User: How can a small protein grip a site that mixes acidic loops, exposed backbone and greasy side chains? The target is diadenosine tetraphosphate (Ap4A) hydrolase from Betaproteobacteria, and the design is a 73-residue minibinder.

Target: MNLNDCPLCLTDGGHCLYRGEHLRVIAPQEEEFPGLIRVIWHQHIAEMTDLLPAQRSQIMMTVCIVEDIVRKVMQPDKINLAALGNFVPHLHWHIIPRWHNDPYFPHPIWGVKQREVTLVQQEWRKDQEKQLMAILEQHFLAHPV

Starting binder: MIIFQARIDQYGNLFAVASFLDSGDVHTELFFNGKLVYEERRRLTPAERALDDAERARLARALAHRVYRRYIQ

A model of the two together, with the target as the first chain:
Amino acid sequence: MNLNDCPLCLTDGGHCLYRGEHLRVIAPQEEEFPGLIRVIWHQHIAEMTDLLPAQRSQIMMTVCIVEDIVRKVMQPDKINLAALGNFVPHLHWHIIPRWHNDPYFPHPIWGVKQREVTLVQQEWRKDQEKQLMAILEQHFLAHPV
Amino acid sequence: MIIFQARIDQYGNLFAVASFLDSGDVHTELFFNGKLVYEERRRLTPAERALDDAERARLARALAHRVYRRYIQ
């Protein structure tokens, strides 16, 4: 992929919660998946093993920090971690809170939709997402990675 | 023939176009820097075929978010 064709090279990929030296933490704020967070490497690197070992540790530590905070704030039934990149081969991890009643469970969020979410649950999760974003910003301001 | 069409801007240089066809299909195209980078086409359900234009616009936004999500996986 040409660097001029990569949206993760040319844009942040969503609302930026933290911009470090080598990576950023992004809230895409997708309507169906409140609390989904992405950790994106700045450089156009396709694979985890294209990184130096210390860089692999840095991004995975960041993913785990985000997961811990997402679990606390969003109270999901499960977390999904994924780094696919088949269309955009620029290293990015998804940290995805999942509920047994979310629109896609037990399928991945890229799979077949299973149900609609109630208005009350959707509103609560969107409200929690606002708190999650503030907590993540505050965390990385105090503890940069 | 296109009976309804909406452009949905994402962020950066991404936008989607949802085209509702008289055949009963909807075609959703995602563009980055003016280049088509991802697309989906599907048959509308009977309920979806009965939507008015305001409802079609809401569906178009959902389809746009879906194609973006599948592209950025």

Reply: It has to cover nonpolar surface while finding partners for the polar groups it takes out of water. Every structure and binding outcome here comes from computation, not measurement. Substitutions are always in the binder, and each mutant is compared with the parent, the best design so far.

User: Would p.Phe32Tyr + p.Arg70Leu be expected to disrupt binding?

Reply: No, predicted binding looks undisturbed, and the parent stays. On binder strand 3, Tyr32 still lies against target Asp5, Cys6 and Pro7 but leaves Leu10. In binder helix 2, Leu70 still touches target Trp110 but cannot make arginine's hydrogen bonds to the Trp110 and Gly111 backbone, which therefore seem dispensable here.

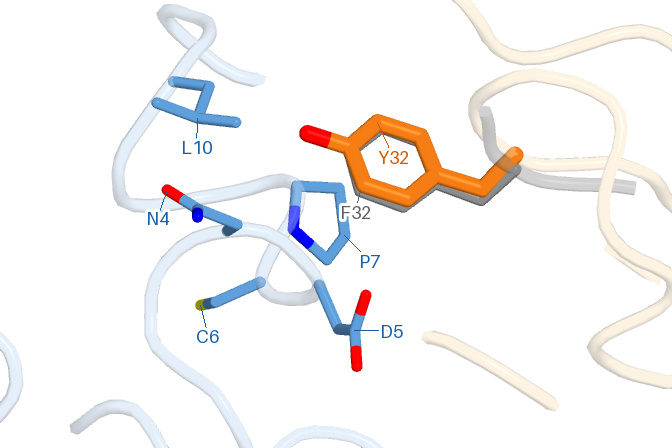
The p.Phe32Tyr substitution, old side chain gray and new orange, with target Asp5, Cys6, Pro7 and Leu10 in blue. Throughout, dashed lines are the polar contacts of just the one model drawn; the text counts only contacts that most of the models share.

User: What does p.Tyr11Thr + p.Tyr38Trp + p.Tyr71Met do to predicted affinity?

Reply: It lowers it sharply in the prediction, so the parent stays. In the parent, Tyr11 covers target Thr11, Gly13 and Gly14, Tyr38 meets target Phe87, and Tyr71 meets target Phe87 and Val88. The mutant cannot be placed reliably on the target, and no single substitution can be blamed.

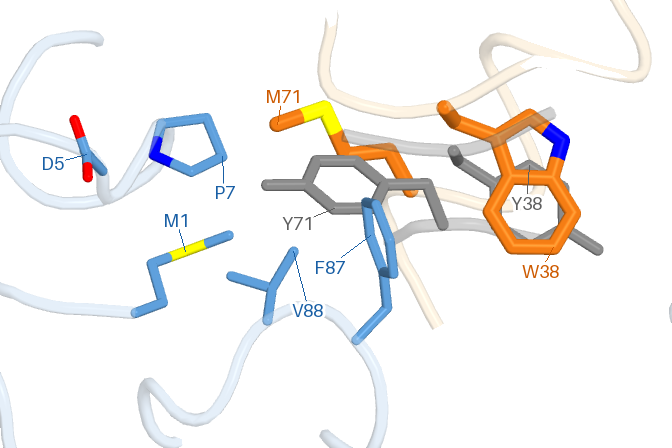
The p.Tyr71Met + p.Tyr38Trp substitutions with target Pro7, Phe87 and Val88.

User: Is p.His65Phe predicted to be the better binder?

Reply: Yes, it is predicted better and becomes the parent. His65, in binder helix 2, only grazes target Glu31, whereas phenylalanine rests against it, perhaps covering the glutamate's nonpolar stem. Binder Arg61 also gains a salt bridge to that glutamate, while binder Asn33 loses its hydrogen bond to the target Asn4 backbone.

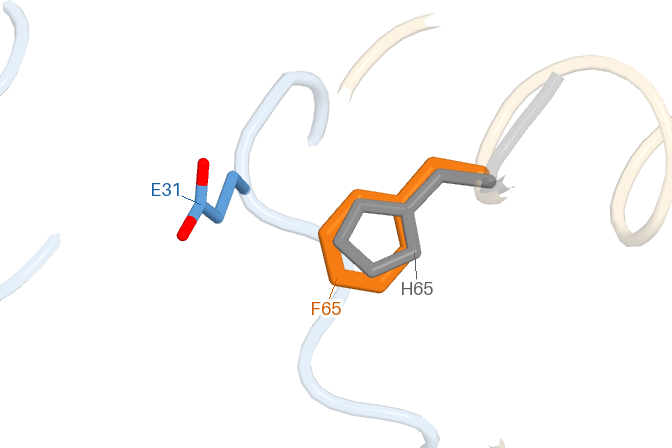
The p.His65Phe substitution with target Glu31.

User: Does p.Tyr68Arg + p.Ile72Phe sacrifice modelled binding strength?

Reply: No, modelled strength improves, and both helix 2 substitutions carry forward. Where tyrosine hardly reaches the target, binder Arg68 forms a salt bridge with target Glu30 and a hydrogen bond to the Pro28 backbone. Binder Phe72 keeps isoleucine's contacts with target Leu8, Arg38 and Val88 and adds Pro7, while its backbone bonds to target His94 as well as His92. Charge pairing, fuller packing or both could be responsible.

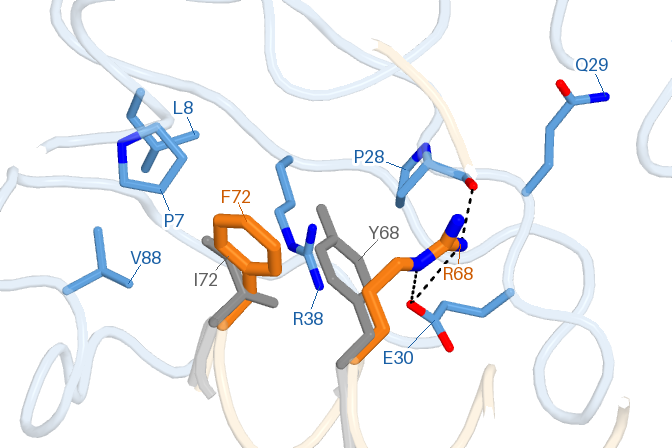
The p.Ile72Phe + p.Tyr68Arg substitutions with target Pro7, Leu8, Pro28, Glu30, Arg38 and Val88.

User: Would p.Asp9Asn + p.Gln10Phe + p.Tyr11Phe disrupt predicted binding?

Reply: No, it enhances predicted binding, and this strand 1 mutant becomes the parent. Binder Phe11 loses tyrosine's hydrogen bond to the target Gly13 backbone but covers target Thr11 along with Gly13 and Gly14. Binder positions 9 and 10 make no lasting contact before or after, so the source of the gain is unclear.

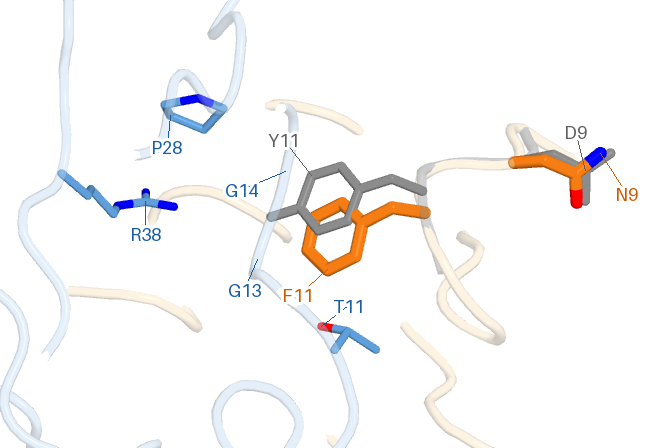
The p.Tyr11Phe + p.Asp9Asn substitutions with target Thr11, Gly13 and Gly14.

User: What does p.Phe11Ser + p.Phe65Tyr do to computed affinity?

Reply: Nothing meaningful; computed affinity holds steady and the parent stays. Binder Ser11 gives up the ring's packing and only brushes target Gly14, while binder Tyr65 leans on target Glu31 as phenylalanine does. Either ring appears acceptable at 65.

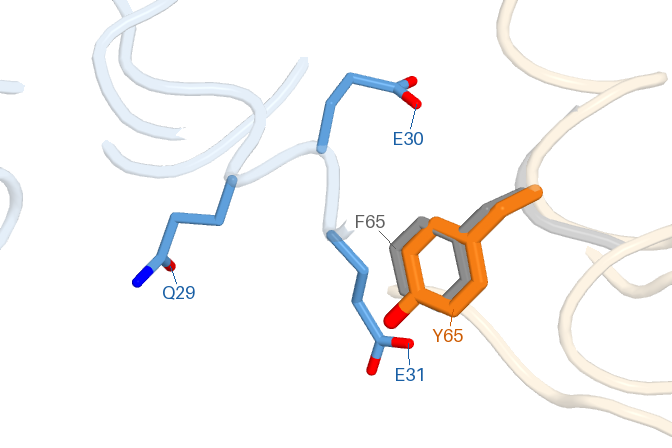
The p.Phe65Tyr substitution with target Gln29, Glu30 and Glu31.

User: Is p.Tyr71Phe predicted to bind better?

Reply: No, it is predicted comparable and is not kept. In binder helix 2, Phe71 retains target Phe87 and Val88 and adds Met1 and Pro7, while binder Phe32 slips off target Asp5. The tyrosine hydroxyl seems unnecessary on this nonpolar patch.

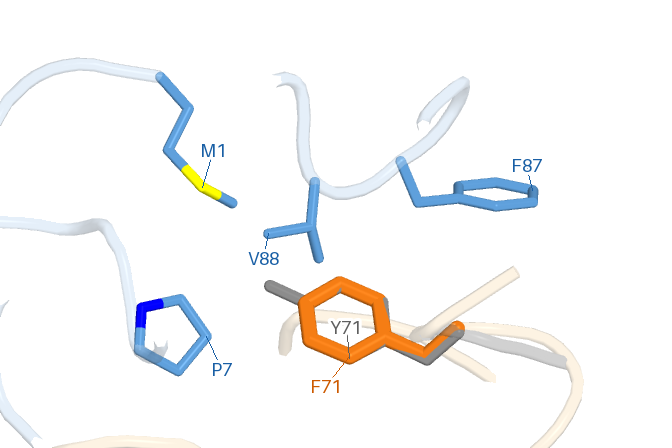
The p.Tyr71Phe substitution with target Met1, Pro7, Phe87 and Val88.

User: Does p.Lys35Glu sacrifice predicted strength?

Reply: No, predicted strength is preserved, and the parent stays. Lys35, on binder strand 4, forms a salt bridge with target Asp5, whereas glutamate finds no steady partner. The bridge may be worth little because water competes well for both charges.

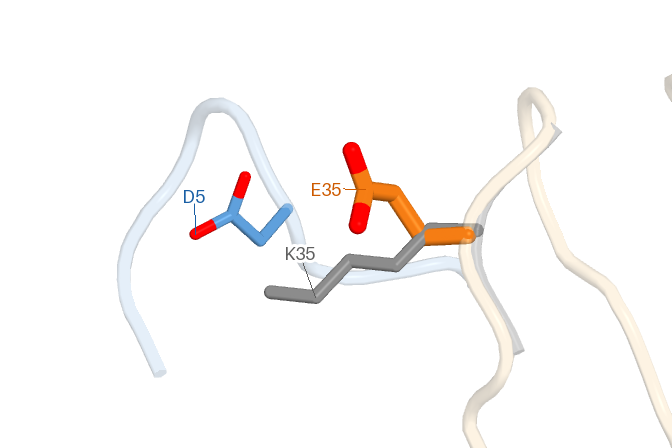
The p.Lys35Glu substitution with target Asp5.

User: Would p.Lys35His be expected to disrupt binding?

Reply: No, modelled binding looks undisturbed, leaving the parent in place. Histidine also loses the bridge to target Asp5 without replacing it, which supports reading binder position 35 as tolerant.

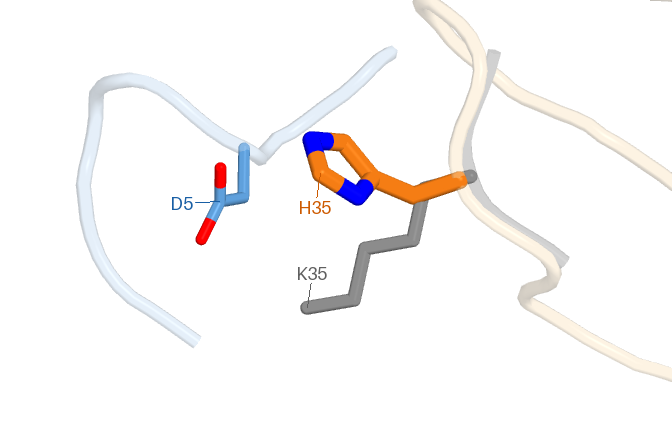
The p.Lys35His substitution with target Asp5.

User: What does p.Arg61Lys do to predicted affinity?

Reply: Predicted affinity holds steady, so arginine stays. From binder helix 2, either side chain lies along target Glu31 and pairs with its charge, as suits a flexible chain with a positive tip.

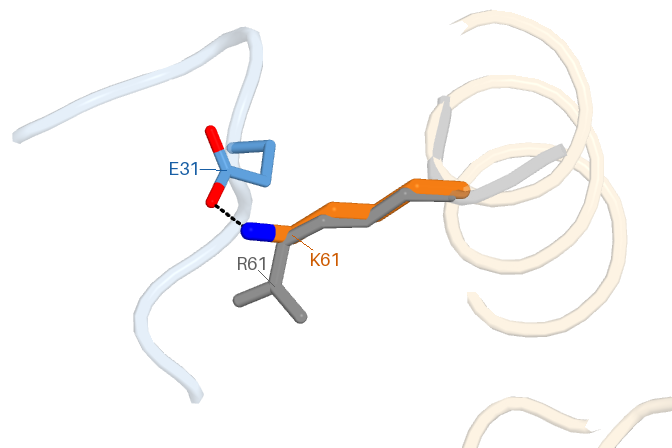
The p.Arg61Lys substitution with target Glu31.

User: Is p.Phe32Leu + p.Phe65Arg + p.Phe72Gly predicted to be the better binder?

Reply: No, it is predicted far worse and is set aside. Binder Gly72 keeps the backbone hydrogen bonds but has no side chain for target Pro7, Leu8, Arg38 and Val88. Binder Leu32 holds target Pro7 and Leu10 but loses Asp5 and Thr11. Binder Arg65 trades packing for a salt bridge to target Glu31, while binder Arg61 loses its own. Lost packing is a plausible cause, though the shares cannot be separated.

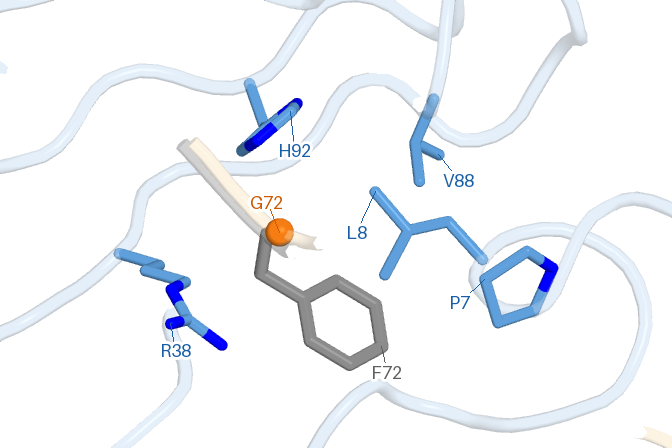
The p.Phe72Gly substitution with target Pro7, Leu8, Arg38, Val88 and His92.

User: Does p.Tyr71Thr + p.Gln73Trp sacrifice computed strength?

Reply: Yes, computed strength falls steeply, and the parent stays. The parent's terminal Gln73 nestles against target Leu84, Phe87 and Trp110, its backbone bonding to target Leu84, Gly85 and His94. No dependable bound arrangement emerges for the mutant. Tryptophan may be too bulky there, or threonine too short to replace binder Tyr71 against target Phe87 and Val88.

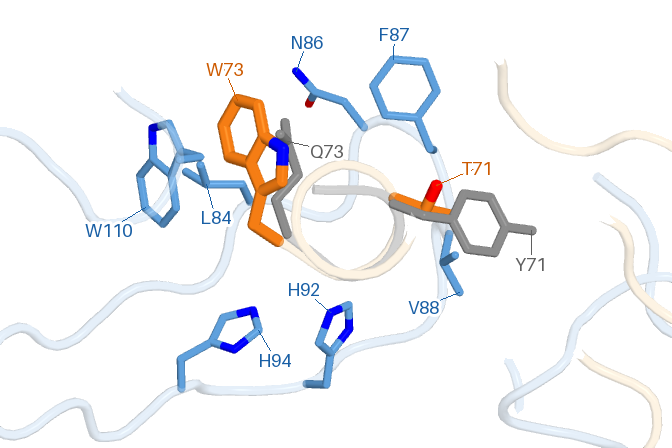
The p.Gln73Trp + p.Tyr71Thr substitutions with target Leu84, Phe87, Val88, His94 and Trp110.

User: Would p.Phe11Leu + p.Gln73Thr disrupt predicted binding?

Reply: Yes, predicted binding is badly disrupted, and neither is kept. Binder Thr73 loses the packing against target Phe87 and the backbone bond to Gly85, while binder Leu11 touches only target Gly13. Binder Arg68 also loses its bond to target Pro28, and binder Arg69 its packing against target Glu30. The helix end may sit less well, but neither substitution is isolated.

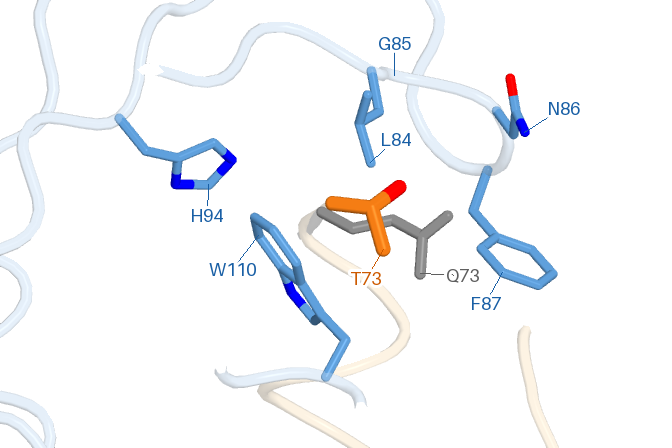
The p.Gln73Thr substitution with target Leu84, Gly85, Phe87, His94 and Trp110.

User: What does p.Phe32Ile do to modelled affinity?

Reply: It lowers modelled affinity, so phenylalanine stays. The ring spans target Asp5, Pro7, Leu10 and Thr11, whereas isoleucine reaches only Pro7. Being greasy is apparently not enough, and the earlier tolerance of tyrosine also suggests that a broad ring suits this surface.

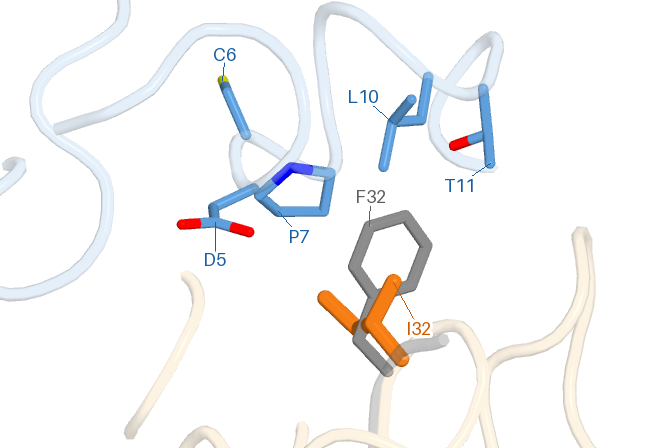
The p.Phe32Ile substitution with target Asp5, Pro7, Leu10 and Thr11.

User: Is p.Phe11Ser alone predicted to bind better?

Reply: No, it is predicted comparable, and the parent stays. Serine leaves target Thr11, Gly13 and Gly14 uncovered at no evident cost. This makes the ring a doubtful source of the earlier strand 1 gain, and points to p.Gln73Thr as the likelier cause of the drop alongside p.Phe11Leu.

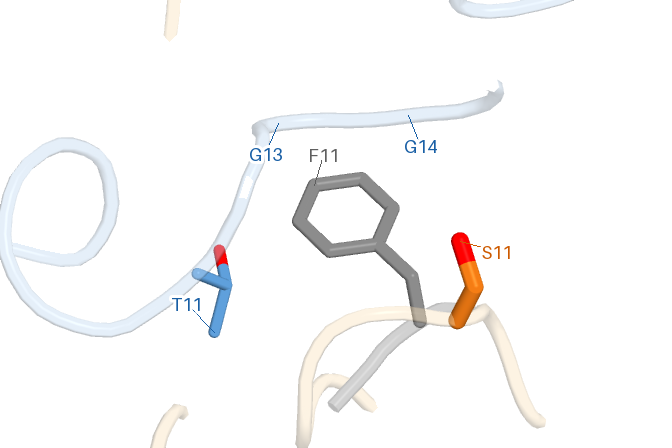
The p.Phe11Ser substitution with target Thr11, Gly13 and Gly14.

User: Does p.Arg61Asn + p.Arg69Glu sacrifice predicted strength?

Reply: Yes, predicted strength is sacrificed, so both arginines stay. Arg69, in binder helix 2, pairs with target Glu30 and Glu32 and hydrogen-bonds to Tyr104 and the Ile109 backbone. Glutamate loses these and puts a like charge beside target Glu30, although it gains a salt bridge to target Arg38 and a hydrogen bond to Trp110. Binder Asn61 scarcely reaches target Glu31. Together they probably match the acidic loop less well.

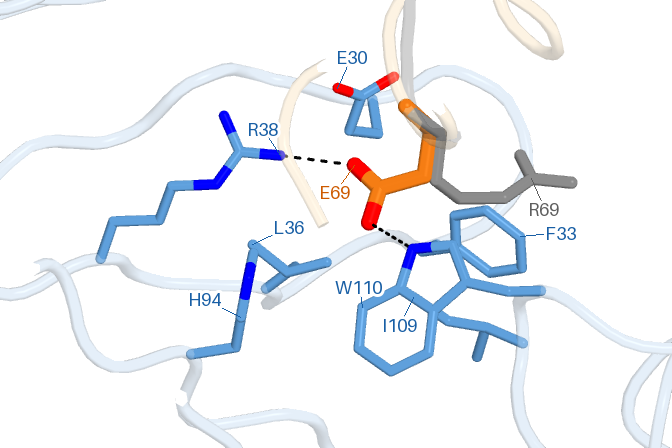
The p.Arg69Glu substitution with target Glu30, Phe33, Arg38, Ile109 and Trp110.

User: Would p.Lys35His + p.Arg61Tyr + p.Phe72Ser be expected to disrupt binding?

Reply: Yes, predicted binding weakens, and the parent stays. Binder Ser72 keeps the backbone bonds but loses the packing against target Pro7, Leu8, Arg38 and Val88. Binder Tyr61 touches target Glu31 without a salt bridge, and binder His35 lets go of target Asp5. Since p.Lys35His alone is neutral, suspicion falls on the other two.

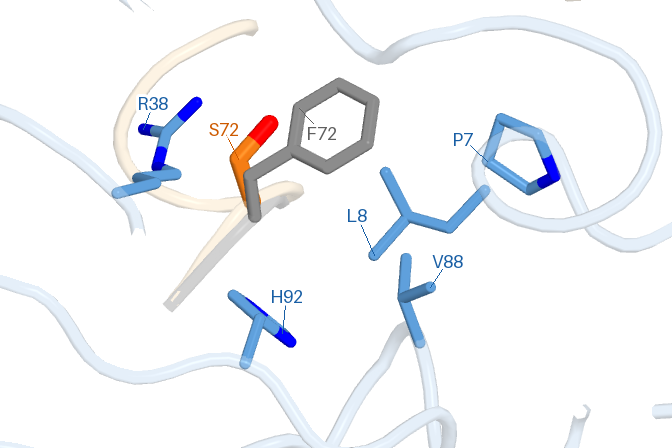
The p.Phe72Ser substitution with target Pro7, Leu8, Arg38, Val88 and His92.

User: What does p.His27Lys do to computed affinity?

Reply: Nothing meaningful; computed affinity is about the same, and the parent stays. Neither side chain at this spot on binder strand 3 keeps in touch with the target, so the added charge presumably has little to act on.

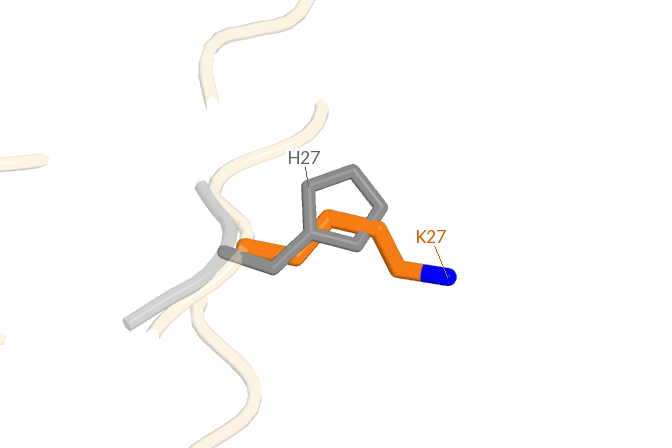
The p.His27Lys substitution, with no target residue close enough to draw.

User: Which design comes out best, and what does this target want?

Reply: The best carries p.Asp9Asn + p.Gln10Phe + p.Tyr11Phe + p.His65Phe + p.Tyr68Arg + p.Ile72Phe. It is predicted to bind far better than the start, with a confidently modelled interface.

Final binder: MIIFQARINFFGNLFAVASFLDSGDVHTELFFNGKLVYEERRRLTPAERALDDAERARLARALAFRVRRRYFQ

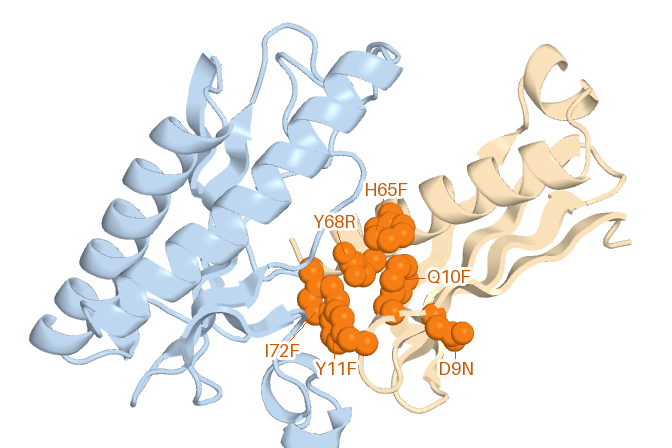
The whole final complex, target pale blue and binder pale orange, with side chains that differ from the start as orange spheres.

The predictions favor an interface built around the binder's second helix and its tip. They favor phenylalanine at 72 against target Pro7, Leu8, Arg38 and Val88, tyrosine or phenylalanine at 71 against target Phe87, and glutamine at 73 with its backbone paired to target Leu84 and Gly85. The target's acidic Glu30 to Glu32 loop appears best met by binder arginines at 68 and 69, with arginine or lysine at 61. Much of this rests on combined substitutions. Single ones support a ring at binder position 65 over target Glu31, and another at 32 across target Pro7 and Leu10.

Binder positions 11, 27 and 35, and probably 70, allow some freedom. The predictions argue against isoleucine at 32 and, less separably, against tiny residues at 72, negative charge at 69, and threonine or tryptophan at 73.